A nanobody against a tetratricopeptide repeat protein

The target was a tetratricopeptide repeat protein from an Atribacteria bacterium.

Target sequence: MKALDLATSSSSPPSGNTGIIIYLNTRIGYIYYEKKKYSQAIKYLEKAEVMSPHYLEAVYYLGLSYDKIGEKEKARKFLSRVIELAPQSEFAQEAEKKLKKFE

Starting nanobody, numbered sequentially: EVQLLESGGGLVQPGGSLRLSCAASGREFFIFQVGWFRQAPGKGREFVATIDPFGGTTYYGDSVKGRFTISRDNSKNTAYLQMNSLRAEDTAVYYCAAWDLAVASSPSLKYPSYWGQGTQVTVSS

Predicted structure:
Amino acid sequence: MKALDLATSSSSPPSGNTGIIIYLNTRIGYIYYEKKKYSQAIKYLEKAEVMSPHYLEAVYYLGLSYDKIGEKEKARKFLSRVIELAPQSEFAQEAEKKLKKFE
Amino acid sequence: EVQLLESGGGLVQPGGSLRLSCAASGREFFIFQVGWFRQAPGKGREFVATIDPFGGTTYYGDSVKGRFTISRDNSKNTAYLQMNSLRAEDTAVYYCAAWDLAVASSPSLKYPSYWGQGTQVTVSS
């Protein structure tokens, strides 16, 4: 898997690939989420979401992380967005279950 | 707050091998892109190698490709640079560097977030 653009001089590191950076931040955020470090998860998931607002995995875990820190309105916002973006996805099915519990 | 400490430098003969280590402390290591740079006397700092937070992607400078291997062990908070087939031109201070990918405004690796103090590698007969 490629993380970086190769068009650099021998004295400089290669430029980063946007898609890889989105993926890496999402994966770091997911790991923090699994470790129950929700504020740290949000830091990395938000970076991925800002770079790609349609990256479902990041948006989903961002919603879950906000719920875990008590930010219910933000959690509802992001989980609803998962449903809007990909209503037939597994992420949307899980988001719907989670949103029902907010009631 | 992240501290990077290089070790493993020293004097080695041409054709020899050396393994550098970069131990990280202060923050969780798995969040960092990690790399190595080197600076020979009278020259600018040159990119050597970098490895993603999970070890899946590596890049090497053209002058070291095929001879050097970067790796990491996140359970030990340590990155490594295995240097084989060493040449006099590899003589330099080698610096460990780390990037926090969340704070970069773009996917640029030009400006590491943290630097180690460096370890000297000397390749001489």

All structures and binding effects here were computed, and none was tested by experiment.

The first design changed the nanobody's F to Y at position 30 in CDR1 and T to D at 50 in CDR2. F30 had rested against target I28, I31 and Y32, while T50 had no lasting contact. A large loss of affinity was predicted. The complex could not be modeled reliably, leaving unclear whether the added hydroxyl or the new charge was responsible.

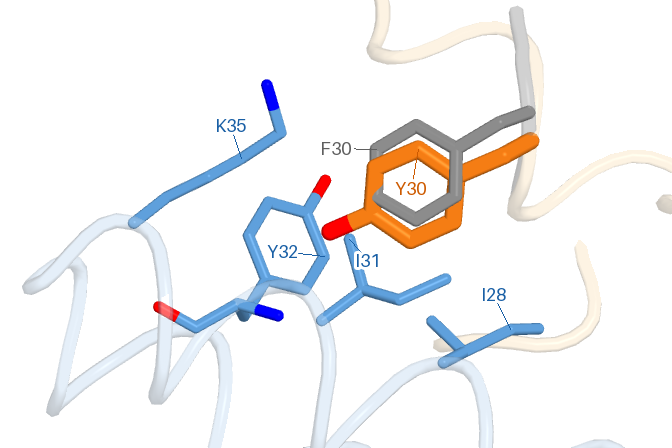
F to Y at 30, overlaid on the earlier pose near target I28, I31 and Y32, with the old side chain gray, the new orange and target residues blue. Here and below, any dashes link polar atoms that lie close in one sampled model; some don't hold up in repeat predictions, and the text doesn't count them.

In CDR3, L to P at position 101 was paired with A to V at 102. L101 had touched target L24, and A102 target K43 and Y44. This design ranked lower. Both replacements added contacts, including backbone hydrogen bonds to target N25 and K47, but the salt bridge from binder D100 to target K43 disappeared. The stiffer, bulkier loop may have displaced that charge pair.

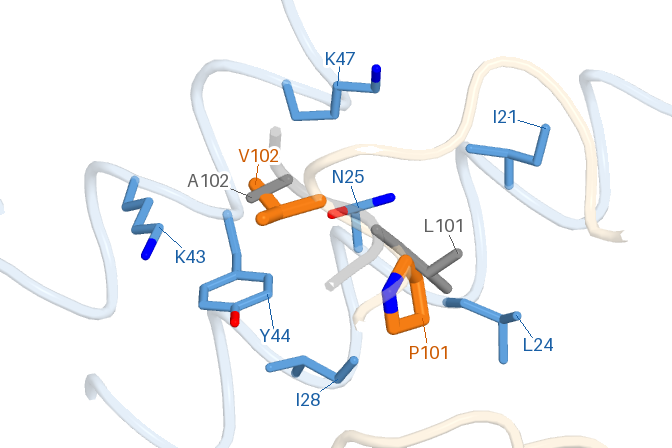
L to P at 101 and A to V at 102, with target L24, N25, K43 and K47.

Next came I to V at position 31 and A to G at 102. Binder I31 had met target I28, Y32 and Y44, while A102 lay against target K43 and Y44. The design was predicted to bind more tightly and became the running best. V31 kept both tyrosine contacts, G102 only grazed the surface, and binder F30 and L101 reached target K35 and I28, respectively. Smaller side chains perhaps let their neighbors settle closer.

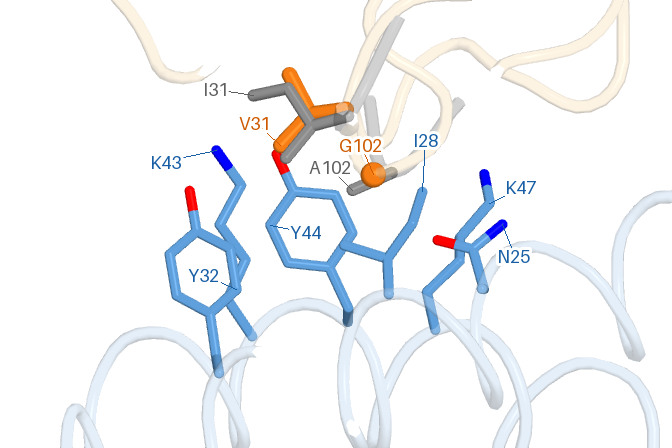
I to V at 31 and A to G at 102, with target Y32, K43 and Y44.

Three CDR3 mutations followed: G to V at position 102, P to V at 107 and L to G at 109. G102 had skimmed target N25, K43, Y44 and K47, P107 had touched target M51, and L109 had brushed target P13 and P14. The design ranked far lower. No dependable binding geometry emerged, possibly because moving glycine and removing proline reshaped the loop.

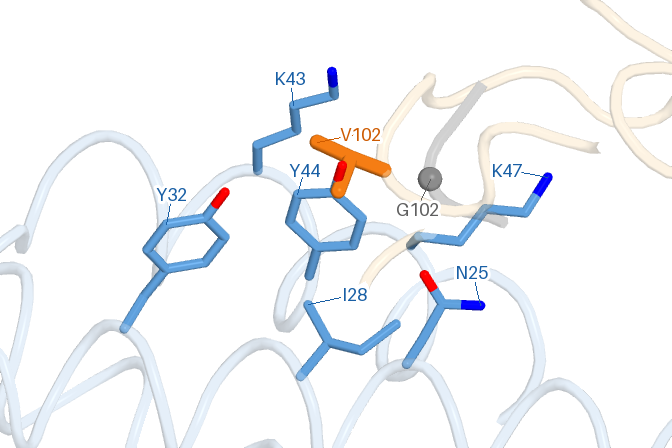
G to V at 102, overlaid on the earlier pose near target N25, K43, Y44 and K47.

Another design combined Q to P at position 33 with L to P at 101. Q33 had lightly contacted target L24, whereas L101 lay against target L24 and I28 and hydrogen-bonded through its backbone to target N25. Affinity was expected to fall sharply. The nanobody's placement became uncertain; proline restricts the backbone and lacks an amide hydrogen, which may have disturbed either loop.

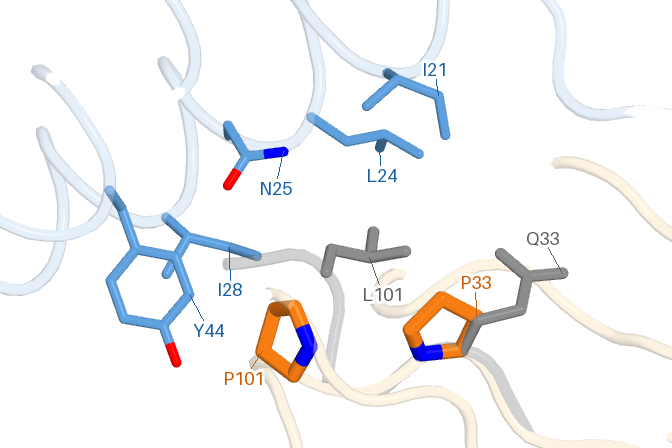
L to P at 101 and Q to P at 33, overlaid on the earlier pose near target L24, N25 and I28.

L to W at position 101 was tried with V to P at 103. L101 had engaged target L24, N25 and I28, and the V103 backbone had bonded to target K47. The result was inferior by the score. W101 traded target I28 for S15 and G16, and P103 met target K43, Y44 and K47. The nanobody shifted, losing binder F47's backbone bond to target S11, perhaps to accommodate the large indole.

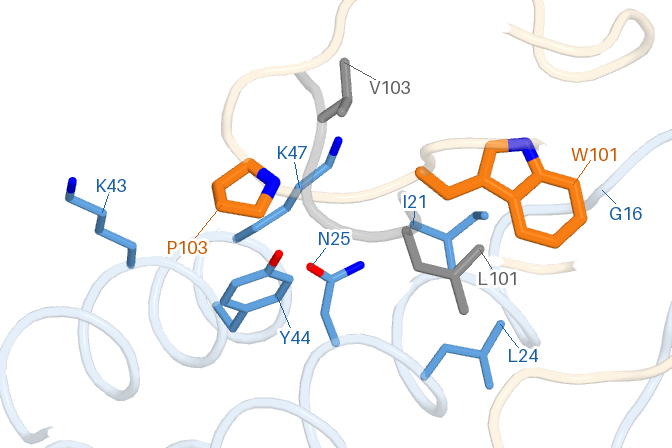
L to W at 101 and V to P at 103, with target G16, L24, Y44 and K47.

The next mutations were F to G at position 30, L to P at 101 and G to A at 102. F30 had covered target I28, I31, Y32 and K35, L101 had met target L24, N25 and I28, and G102 had sat lightly alongside. The predicted loss was large, with no trustworthy model of the complex. Stripping two hydrophobic side chains from around target I28 was a plausible cause.

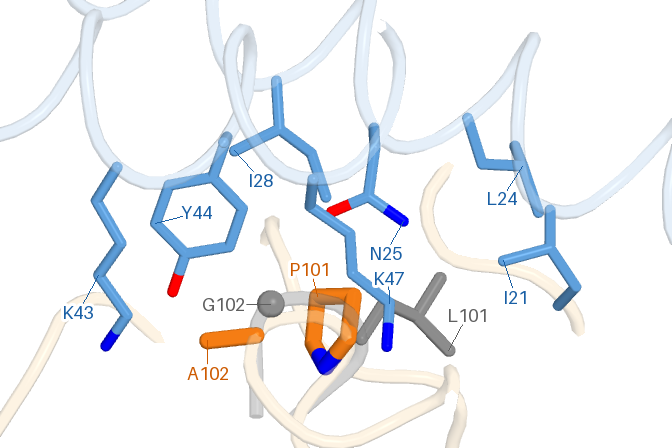
L to P at 101 and G to A at 102, overlaid on the earlier pose near target L24, I28 and Y44.

R to Q at position 27 and E to D at 28 accompanied S to N at 108. Binder R27 had hydrogen-bonded to target Y44 but sat near positively charged target K43. E28 had bonded to target Y32 and formed a salt bridge with target K37; S108 had no regular partner. These mutations were expected to enhance affinity and entered the running best. D28 kept the tyrosine bond without the salt bridge, while Q27 and N108 made no persistent contacts. Relief of charge repulsion may have outweighed the lost interactions.

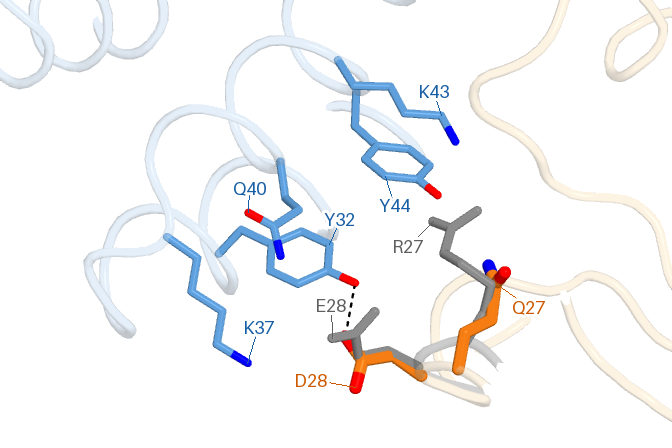
E to D at 28 and R to Q at 27, with target Y32, K37, K43 and Y44.

F to W at position 54 in CDR2 came with K to R at 110 in CDR3. F54 had nestled among target L24, R27, I28 and I31, and K110 had only grazed target P13. The design was predicted to bind much more weakly. Its docking was unresolved. Tryptophan may have been too large for the phenyl ring's site, although arginine could also have contributed.

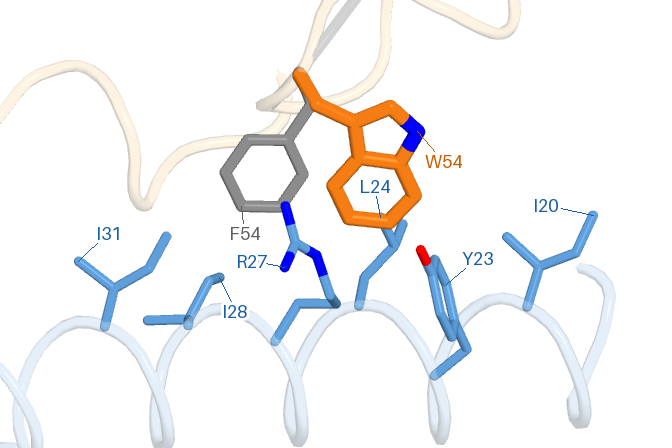
F to W at 54, overlaid on the earlier pose near target L24, R27, I28 and I31.

Two CDR3 prolines were then replaced, P to F at position 107 and P to V at 112. P107 had touched target M51, while P112 had no stable contact. A predicted gain made this the running best. The nanobody shifted, with F107 against target P13 and I21 and V112 still unengaged. Binder Q27 bonded to target Y44 and the A104 backbone to target K47, although binder F47 lost its bond to target S11. The aromatic ring probably suited this nonpolar patch, but its effect was not isolated.

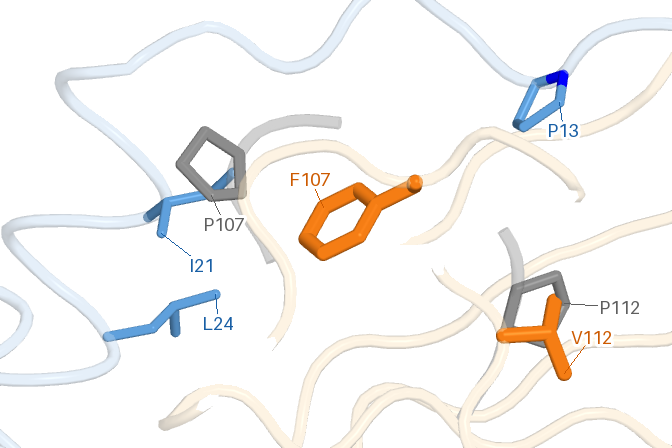
P to F at 107 and P to V at 112 near target P13 and I21, with the old binder overlaid on the new pose.

Q to L at position 33 was combined with A to Y at 104. Q33 had brushed target L24, and the A104 backbone had bonded to target K47. The design ranked lower. L33 found no partner, while Y104 kept the bond and reached target I21. That contact apparently did not repay losses elsewhere, including hydrogen bonds from binder Q27 and V103 to target Y44 and K47, respectively.

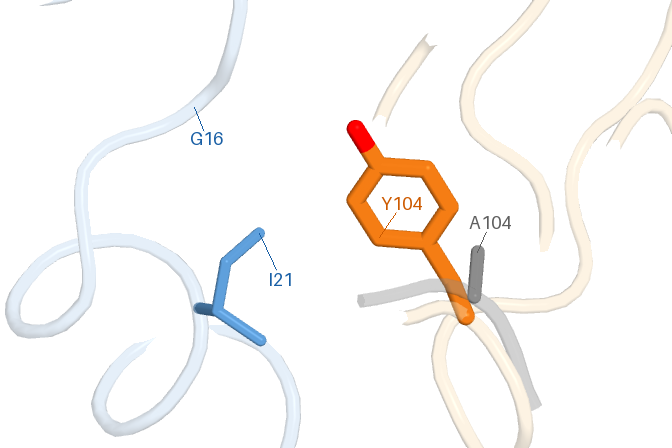
A to Y at 104, with target G16 and I21.

A further design carried V to I at position 31, L to P at 101 and F to A at 107. V31 had touched target Y32 and Y44, L101 target L24, N25 and I28, and F107 target P13 and I21. It was far inferior by the score and yielded no credible binding arrangement. Losing two hydrophobic CDR3 anchors together may explain this.

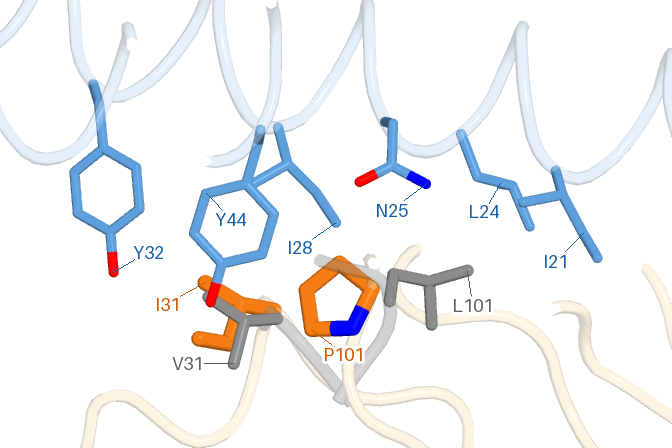
L to P at 101 and V to I at 31, overlaid on the earlier pose near target L24, I28, Y32 and Y44.

F to Y at position 30 returned alongside V to I at 31 and S to T at 105. F30 had contacted target I28, I31 and Y32, V31 target Y32 and Y44, and S105 had hydrogen-bonded to target K47. The combination was expected to reduce affinity. Positions 31 and 105 kept their partners, but Y30 lost target I28, and binder Q27 lost its bond. The extra CDR1 bulk perhaps fitted poorly.

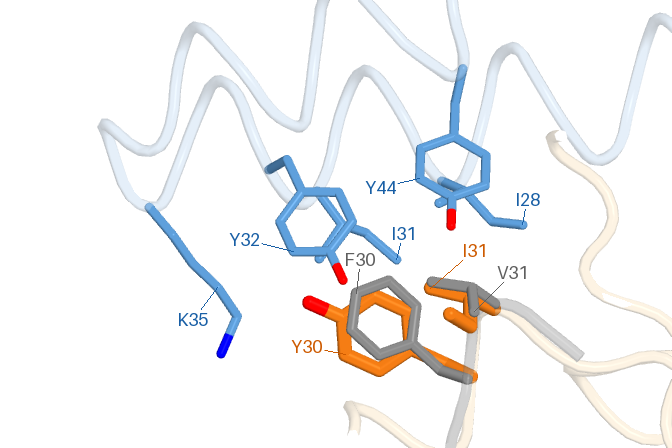
F to Y at 30 and V to I at 31, with target I28, I31, Y32 and Y44.

In CDR1, D to T at position 28 joined V to A at 31. D28 had hydrogen-bonded to target Y32, and V31 had leaned on target Y32 and Y44. Much weaker binding was predicted. The complex was poorly defined, possibly because both mutations loosened the hold on the same tyrosine.

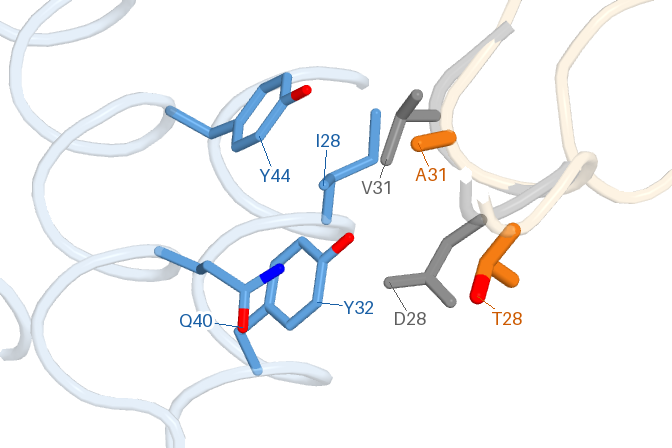
V to A at 31 and D to T at 28, overlaid on the earlier pose near target Y32 and Y44.

D to L at position 28 was then paired with S to D at 105. The original residues had hydrogen-bonded to target Y32 and K47, respectively. This design was predicted to bind more weakly. D105 formed a salt bridge with target K47, but L28 only skimmed target Y32, and binder Q27 let go of target Y44. The new charge pair seemingly could not offset the missing hydrogen bonds.

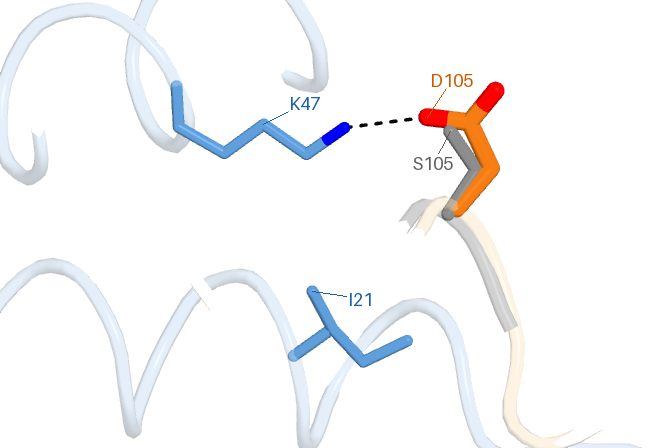
S to D at 105, with target I21 and K47.

L to F at position 101 came with G to N at 102. L101 had rested on target L24 and I28, and both residues had made backbone bonds to target N25. The design ranked much lower. F101 exchanged target I28 for I21, while N102 left target N25 for K43 and Y44. Binder Q27, D28 and D52 all lost contacts, suggesting that crowding here disturbed the other loops.

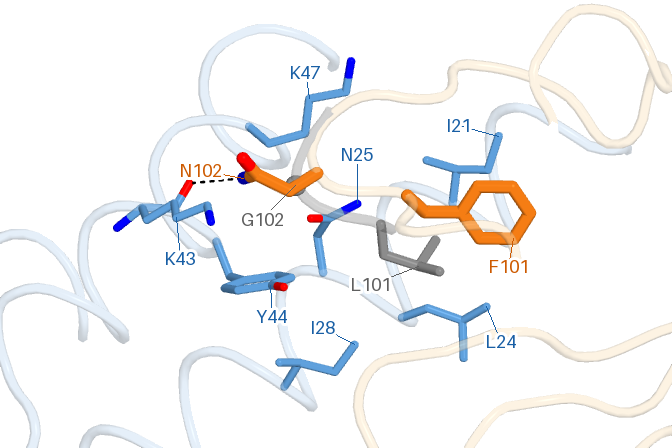
L to F at 101 and G to N at 102, with target I21, L24, N25, K43 and Y44.

V to T at position 31 was combined with Y to D at 59 in CDR2. V31 had touched target Y32 and Y44, and Y59 target P14. Predicted affinity was essentially unchanged, so the running best stayed. T31 kept both contacts, probably because threonine resembles valine in shape, and D59 met target L4 instead. Both mutations seemed tolerable, though opposing effects could have canceled.

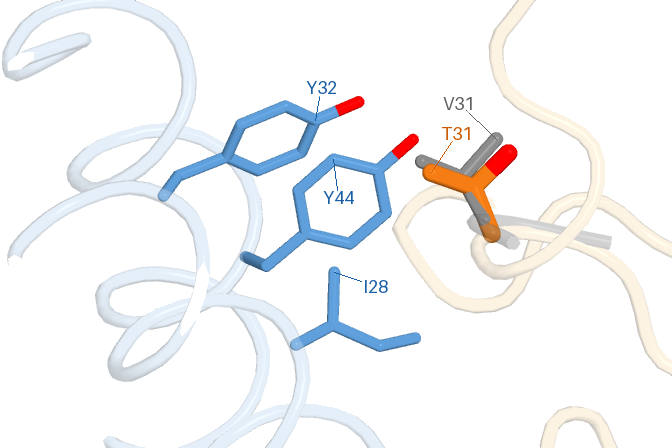
V to T at 31, with target I28, Y32 and Y44.

G to V at position 102 was also tried with V to L at 103. Their backbones had bonded to target N25 and K47, respectively. The outcome was a predicted loss. V102 pressed against target K43 and Y44 and bonded to K47, which L103 scarcely reached. The nanobody shifted and binder D100 lost its salt bridge, as in the earlier well-defined complex containing V102, again suggesting limited room.

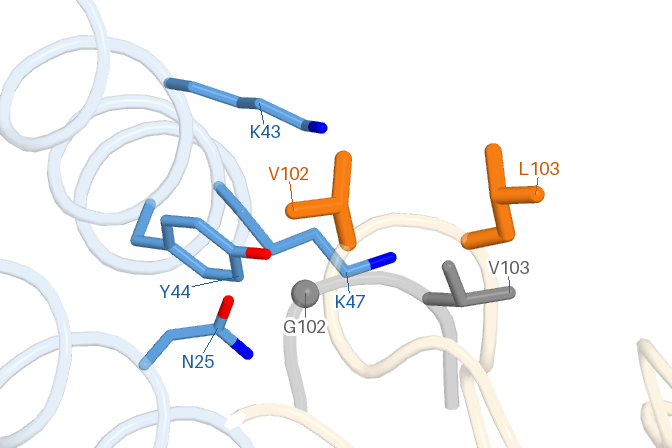
G to V at 102 and V to L at 103, with target N25, K43, Y44 and K47.

The best design overall carried Q27, D28, V31, G102, F107, N108 and V112. It ranked far above the start, and its interface was modeled with confidence.

Final nanobody: EVQLLESGGGLVQPGGSLRLSCAASGQDFFVFQVGWFRQAPGKGREFVATIDPFGGTTYYGDSVKGRFTISRDNSKNTAYLQMNSLRAEDTAVYYCAAWDLGVASSFNLKYVSYWGQGTQVTVSS

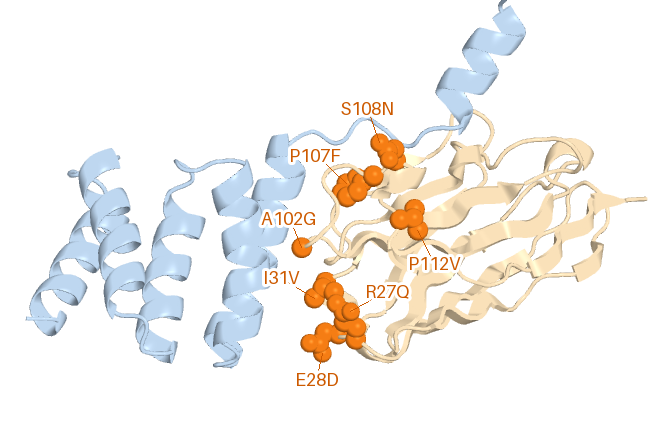
The final complex, with the target pale blue, the nanobody pale orange and side chains differing from the start as orange spheres.

For this target, the predictions favored hydrophobic side chains of the right size: binder F30, F54 and L101 around the helical surface of target L24, I28 and I31, and binder F107 against target P13 and I21. Framework F47 covered the target loop from S12 to P14. Position 31 suited a small branched residue, valine or possibly threonine, between target Y32 and Y44.

The favored polar contacts joined binder D28 to target Y32, neutral Q27 to target Y44, and D100 to target K43 and Y44. Glycine at 102 appeared to leave room for CDR3 backbone bonds to target N25 and K47, supported by binder S105. The predictions disfavored designs with proline or aromatic rings at 101, larger residues at 102, replacements for F30 or F54, or a positive charge near target K43. Because mutations always came in groups, these preferences remained inferences, but added contacts often failed to compensate for disturbing existing ones.